The target is ferroxidase from Nematocera.

Target sequence: MNPNDFIATSLIDSVTYETVCSDTLESLCDYFEEVIEETAALKHADVTYGDGVLTVKFGPPHGTYVINRQSPNRQIWLSSPTSGPKRYDFVPNKRTINEGYWLYRHDGMTLHQLLQQEISAIVGRKLDFFALPHSQPPKAD

Starting minibinder sequence: DPNMTPAERDMYILEESILGMALVYYKDVRKDPKALAQFISHFVAFAKDNGVNYTPEELLKALQERKAAQ

The two are predicted to dock like this:
Amino acid sequence: MNPNDFIATSLIDSVTYETVCSDTLESLCDYFEEVIEETAALKHADVTYGDGVLTVKFGPPHGTYVINRQSPNRQIWLSSPTSGPKRYDFVPNKRTINEGYWLYRHDGMTLHQLLQQEISAIVGRKLDFFALPHSQPPKAD
Amino acid sequence: DPNMTPAERDMYILEESILGMALVYYKDVRKDPKALAQFISHFVAFAKDNGVNYTPEELLKALQERKAAQ
Repeated sequence: MNPNDFIATSLIDSVTYETVCSDTLESLCDYFEEVIEETAALKHADVTYGDGVLTVKFGPPHGTYVINRQSPNRQIWLSSPTSGPKRYDFVPNKRTINEGYWLYRHDGMTLHQLLQQEISAIVGRKLDFFALPHSQPPKAD
Repeated sequence: DPNMTPAERDMYILEESILGMALVYYKDVRKDPKALAQFISHFVAFAKDNGVNYTPEELLKALQERKAAQ
């Protein structure tokens, strides 16, 4: 059996996972708060973060995003009112394992790519989720 | 629970996480039959990807029970 056929386990240990997951969720929380504060149409939106669960309530017609730590799988889970639930694996950078990005293997998109597309559409302007930690693969030389 | 194996605890956490995420949306869509059906279909598929098998009826019942307990 080819080992690559079973690459479903985390590429990082639990301590690294908790660090990169917390960094990701905290930076997302901060950015969502900034975006909502700067967007007049979303003044009633609500962002809460606690116990590894980030909830962003935009209200009708947009709905609620939930982004949470999933420690048993060393994943981040997302539930999007637009595209449904997704689960993301951390892909560490080759030389710096506490840096990397979150990949959904089924479609090859990252967590931050999905948010960049969907949240920019809700807000009506181009956002910059890619400025956040753990948001993109390293550029090739 | 001190009597759980690590694997049993991991499965419990996965199931609780799936139901917790689903409950957020269930409360919003439960009175719209088309939205509810699409939502249930998405979460049944998601649960299966995580090794948790629900029929649509089982998932709906679990969500109804959790909402009633709140």

All structures and binding outcomes described here are computational predictions, and none comes from an assay.

The first trial mutates phenylalanine 46 to tyrosine in the binder's second helix, and the variant ranks worse than the starting design. Phe46 lies against target Trp77, Pro85, Lys86 and Arg87, all on strands. The variant cannot be placed reliably, so it is only an inference that this site has no room or partner for the added hydroxyl. The starting sequence remains the working design, on which each new mutation is made.

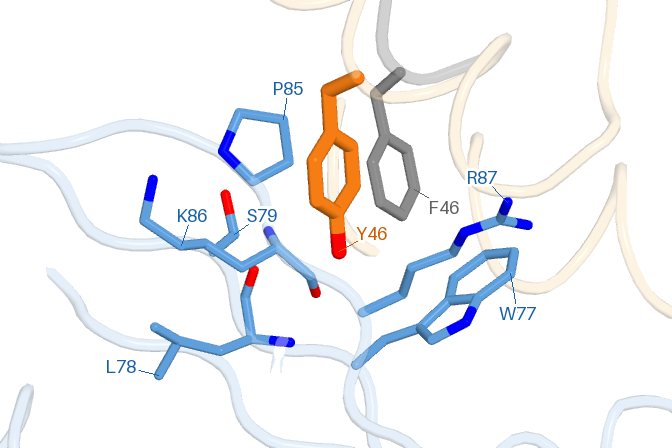
Phenylalanine 46 (gray) to tyrosine (orange), overlaid on the earlier pose, with target residues including Trp77, Pro85 and Arg87 in blue. These views use one predicted model apiece and draw its polar contacts as dashes; the text goes by what most predictions agree on, which may be fewer bonds.

Changing aspartate 10 to valine, in the first helix, is predicted to be tolerated, but brings no gain and is not kept. Both side chains rest on target Pro72, which suggests that this contact does not need a negative charge.

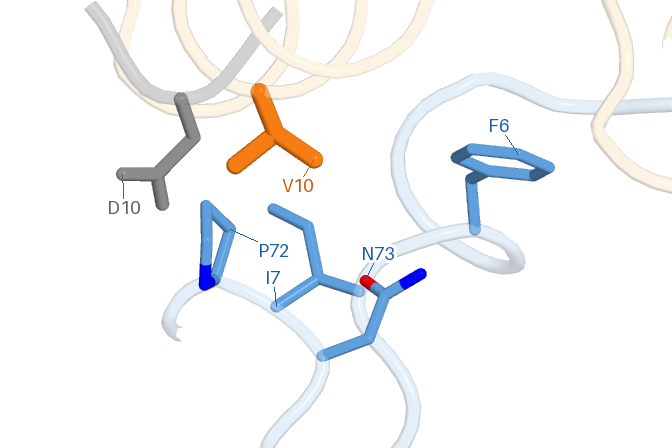
Aspartate 10 to valine, with target Phe6, Ile7, Pro72 and Asn73.

Further along that helix, valine 24 to isoleucine ranks about level with the working design. Val24 touches target Thr64 and Val66, whereas isoleucine keeps only Val66, and binder Asp28 gains a hydrogen bond to Thr64. These changes may offset each other, and valine stays.

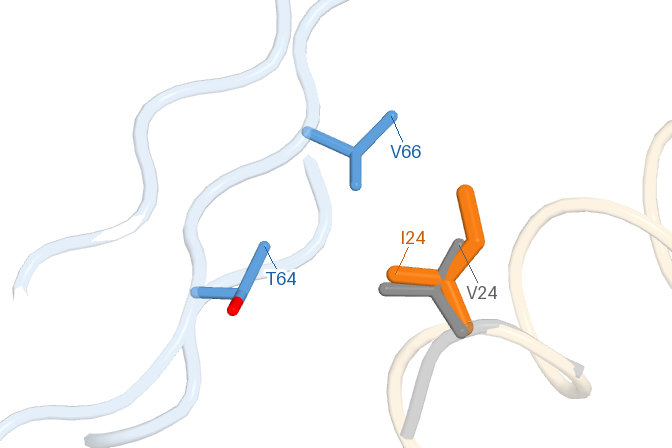
Valine 24 to isoleucine, with target Thr64 and Val66.

Shortening valine 24 to alanine is predicted to be harmless, though it is not adopted. Side-chain size seems to matter little over this range, but the variant's pose is too uncertain to show how the smaller residue is accommodated.

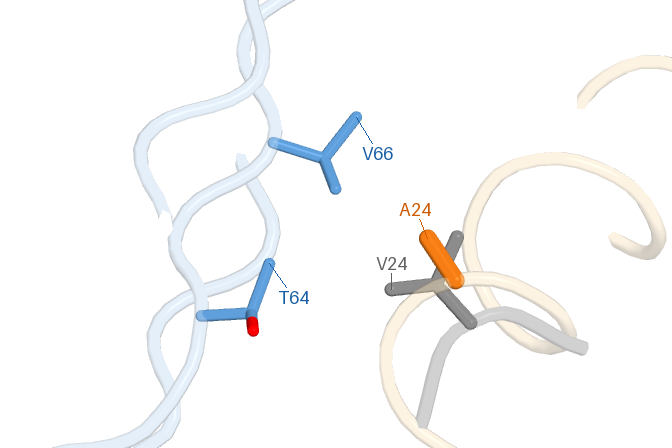
Valine 24 to alanine, with target Thr64 and Val66.

In the second helix, phenylalanine 43 to serine underperforms in silico. Phe43 sits against target Pro85, and aromatic rings generally pair well with proline rings. A small polar serine probably forfeits that packing, although there is no dependable pose to confirm it.

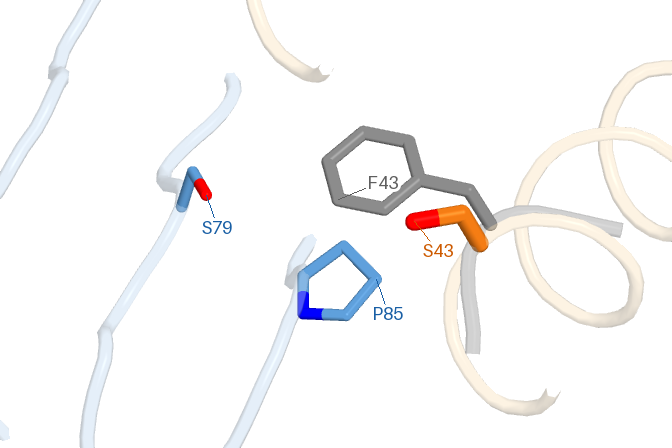
Phenylalanine 43 to serine, near target Ser79 and Pro85.

Mutating asparagine 50 to tyrosine, in the same helix, is predicted to be damaging. Asn50 hydrogen-bonds to target Asn73 and Arg87 while fitting against Trp77 and Arg87. The variant's placement is unresolved, but a bulky ring is unlikely to reproduce the bonding geometry of a compact amide.

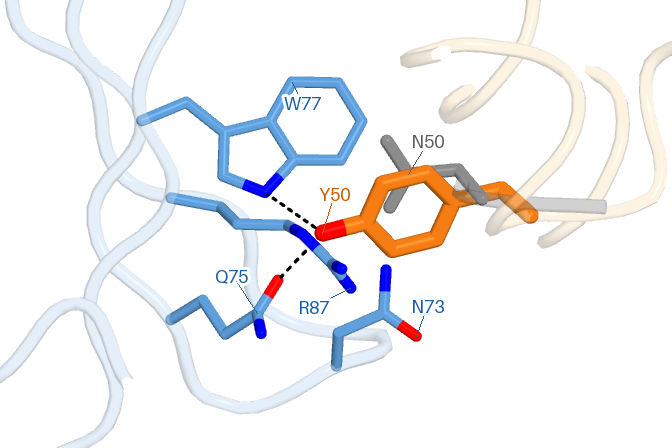
Asparagine 50 to tyrosine, with target Asn73, Gln75, Trp77 and Arg87.

The next trial changes histidine 42 to tryptophan, also in the second helix, and ranks far better. His42 only grazes target Gly84 and Pro85, whereas tryptophan lies across Ser83, Gly84 and Pro85, where a loop runs into a strand. Glycine leaves the backbone accessible, and the broad indole plausibly covers surface that histidine cannot reach. Trp42 enters the working design.

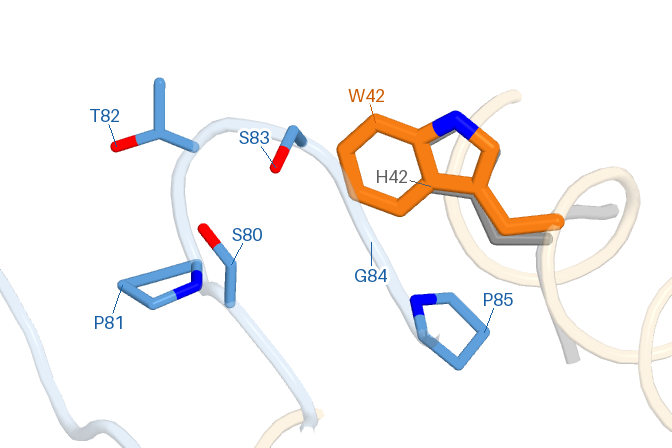
Histidine 42 to tryptophan, beside target Ser80 through Pro85.

Against this new background, isoleucine 13 to leucine in the first helix is inferior by the score. Ile13 rests on target Pro72, but leucine makes no lasting contact. Binder Asp10 also loses Pro72, and binder Leu14 loses Gln70 and Pro72. Since the two side chains are isomers, shape appears to matter beyond hydrophobicity.

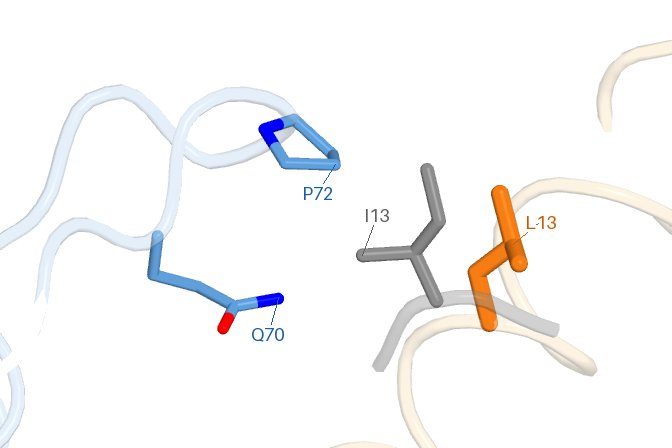
Isoleucine 13 to leucine, with target Gln70 and Pro72.

Changing tryptophan 42 to leucine ranks worse. The packing along target Ser83, Gly84 and Pro85 shrinks to a glancing contact with Pro85, presumably because the short, branched side chain cannot extend to the loop.

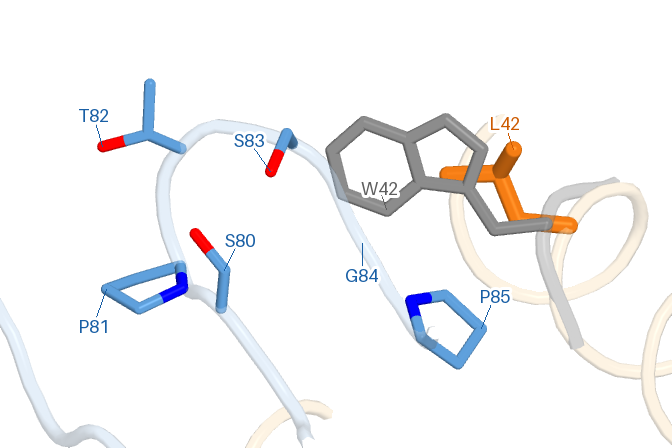
Tryptophan 42 to leucine, beside target Ser80 through Pro85.

The mutation of isoleucine 13 to glutamate is predicted to be harmful. Glutamate merely brushes target Gln70 and Pro72, and binder Leu14 loses its packing against Gln70, Pro72 and Asn73. A carboxylate is a poor match for a proline ring, and both replacements suggest that Ile13 helps seat its neighbor.

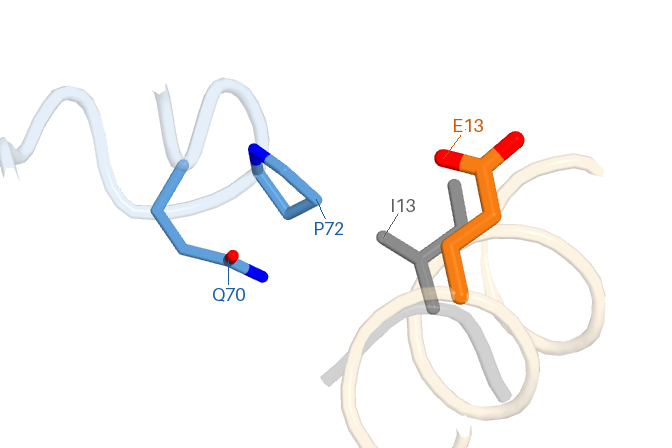
Isoleucine 13 to glutamate, with target Gln70 and Pro72.

Lengthening aspartate 10 to glutamate underperforms in silico. Contact with target Pro72 becomes marginal, and binder Leu14 parts from target Asn73. Because valine is tolerated here and glutamate preserves the charge, the extra length is the likelier cause.

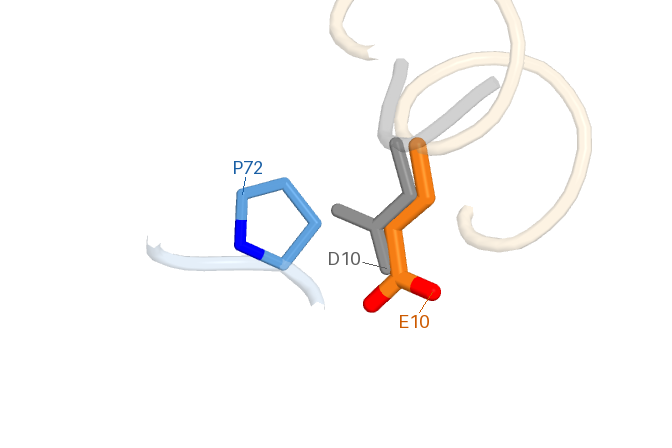
Aspartate 10 to glutamate, with target Pro72.

Extending asparagine 50 to glutamine is inferior by the score. Glutamine still lies against target Trp77 and Arg87, but the hydrogen bonds to Asn73 and Arg87 disappear. Binder Asp49 also loses its backbone hydrogen bond to Arg87, and binder Leu14 its packing with Pro72 and Asn73. One additional methylene seems enough to misplace the amide.

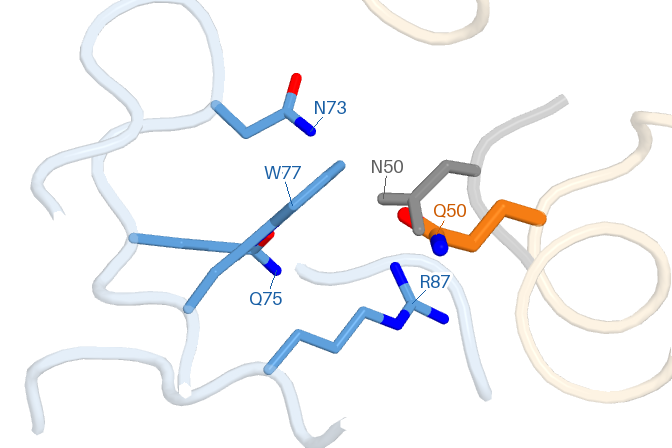
Asparagine 50 to glutamine, with target Asn73, Gln75, Trp77 and Arg87.

At the adjacent position in the second helix, aspartate 49 to glutamate is predicted to be advantageous. The backbone hydrogen bond to target Arg87 persists, and a hydrogen bond to target Tyr104 appears. The longer side chain probably brings the same charge within reach of more distant partners. Glu49 is carried forward.

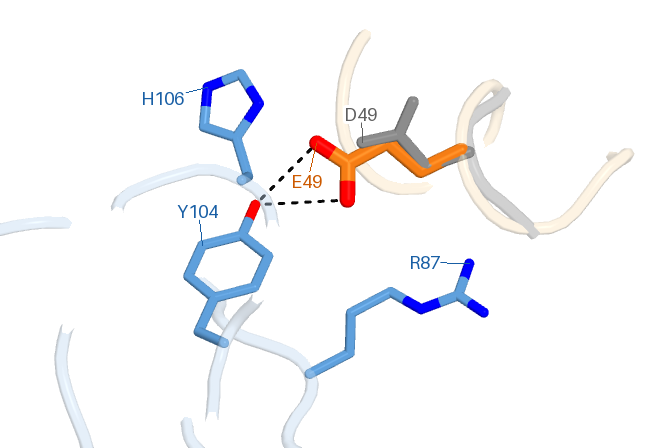
Aspartate 49 to glutamate, with target Arg87, Tyr104 and His106.

Phenylalanine 39 to glutamine, earlier in that helix, outperforms the working design in silico and is retained. Neither residue keeps in contact with the target. Elsewhere, binder Asp28 gains a hydrogen bond to target Thr64, while binder Tyr25 loses hydrogen bonds to the Thr64 backbone and to Ser79. These mixed changes do not explain the improvement.

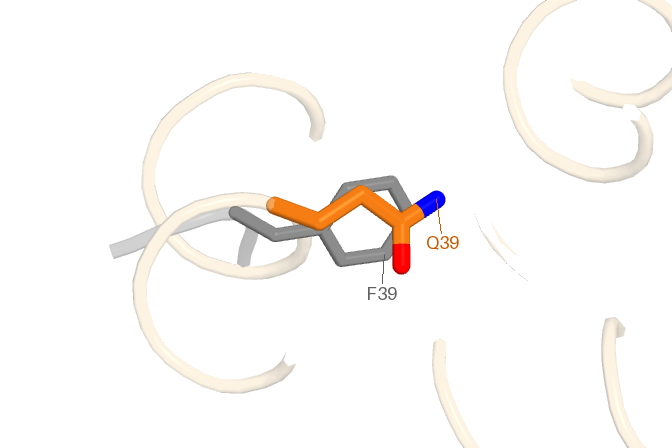
Phenylalanine 39 to glutamine, with no target residue near enough to draw.

In the first helix, tyrosine 25 to glutamine is predicted to be helpful. At this stage Tyr25 leans on target Pro81 and hydrogen-bonds to its backbone. Glutamine keeps the packing but bonds instead to the Thr64 backbone and to Ser79, while binder Met21 gains contact with target Val66. A flexible amide, able to donate and accept hydrogen bonds, may bridge these strands more easily than a rigid ring. Gln25 joins the working design.

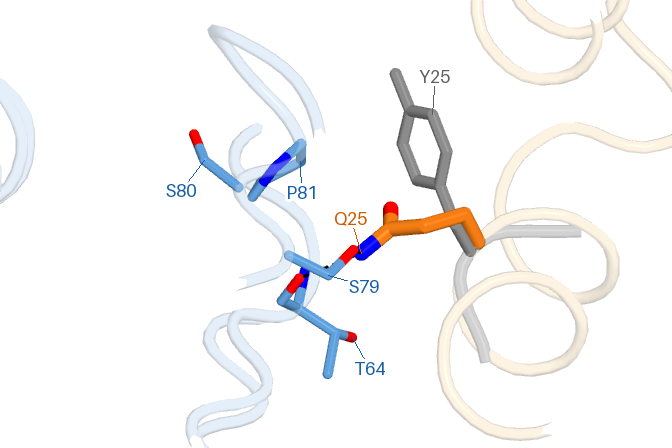
Tyrosine 25 to glutamine, with target Thr64, Ser79, Ser80 and Pro81.

Mutating tryptophan 42 to methionine ranks about the same, and tryptophan stays. Trp42 now spans target Thr82 through Pro85, whereas methionine touches only Gly84. Binder Gln39, however, gains a hydrogen bond to the backbone of target Pro81, which may compensate. The histidine and leucine variants both have Phe39, so the comparison with them is indirect.

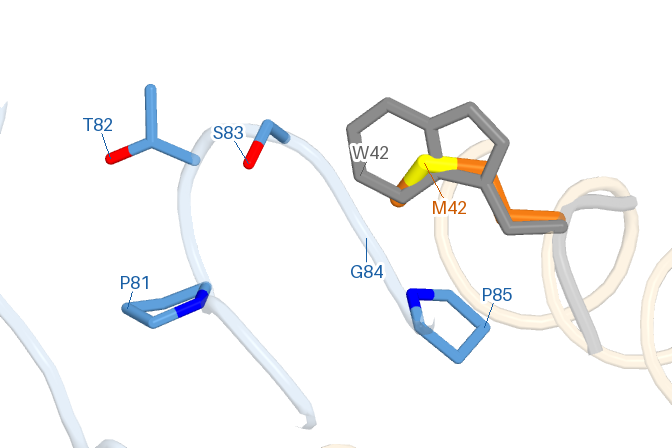
Tryptophan 42 to methionine, beside target Pro81 through Pro85.

Enlarging phenylalanine 46 to tryptophan is predicted to be damaging. The indole meets the same target residues, Trp77, Pro85, Lys86 and Arg87, but binder Leu14 loses contact with target Gln70, Pro72 and Asn73. The larger ring may shift the binder at the expense of its first helix, consistent with a snug site that also disfavors tyrosine.

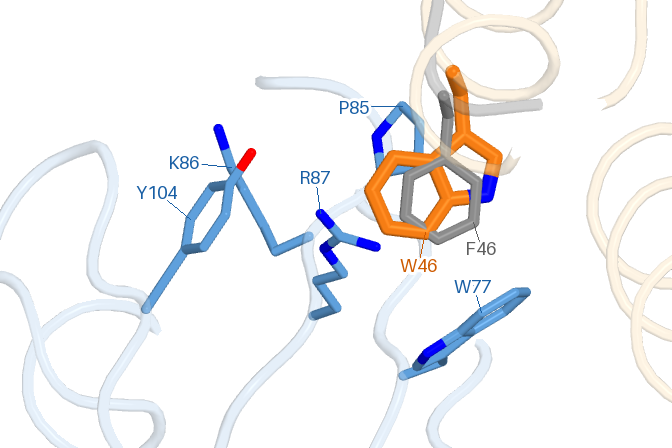
Phenylalanine 46 to tryptophan, with target Trp77, Pro85, Lys86, Arg87 and Tyr104.

In the third helix, lysine 67 to tyrosine is predicted to be tolerated and is not kept. Neither side chain engages the target consistently, which probably accounts for the lack of effect.

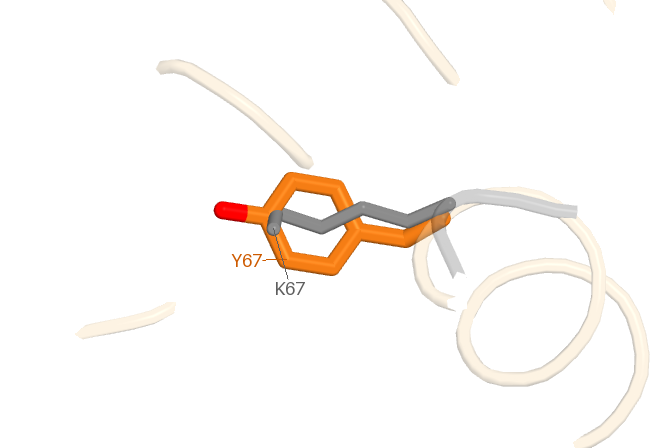
Lysine 67 to tyrosine, with no target residue near enough to draw.

The best design overall combines histidine 42 to tryptophan, aspartate 49 to glutamate, phenylalanine 39 to glutamine and tyrosine 25 to glutamine. It ranks far better than the start, and its interface is predicted with confidence.

Final sequence: DPNMTPAERDMYILEESILGMALVQYKDVRKDPKALAQQISWFVAFAKENGVNYTPEELLKALQERKAAQ

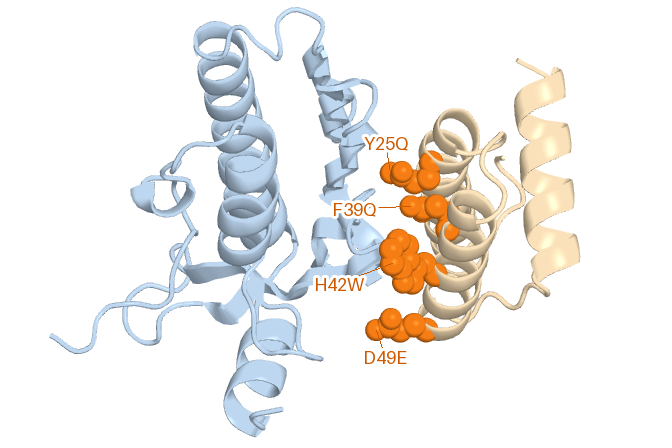
The final complex, with the target pale blue, the binder pale orange and the mutated side chains as orange spheres.

The predictions favor a binder that surrounds target Trp77 and covers the nearby prolines using two helices. In the first helix, Leu14, Ser17, Ile18 and Met21 meet Trp77, although no trial tests them. Target Pro72 is best served by isoleucine at binder position 13 and a short residue, aspartate or valine, at 10. Glutamine is preferred at 25, where it links target Thr64 and Ser79.

In the second helix, the predictions favor phenylalanine at 43 and 46 against target Pro85, and tryptophan at 42 along the adjoining loop. That tryptophan gives the largest single gain, although methionine does about as well in a design containing Gln39. Target Arg87 favors asparagine at binder position 50 and glutamate at 49, which in the final model forms a salt bridge with it and hydrogen-bonds to target His106 rather than Tyr104. Glutamine is preferred to phenylalanine at 39 for unclear reasons, while positions 24 and 67 accept the changes tried.

The changes to avoid, for predicted binding, are larger aromatics at 46, serine at 43, leucine at 13 or 42, glutamate at 10 or 13, and longer or bulkier residues at 50. Side-chain length needs matching to each site, since one extra methylene is favored at 49 and disfavored at 10 and 50.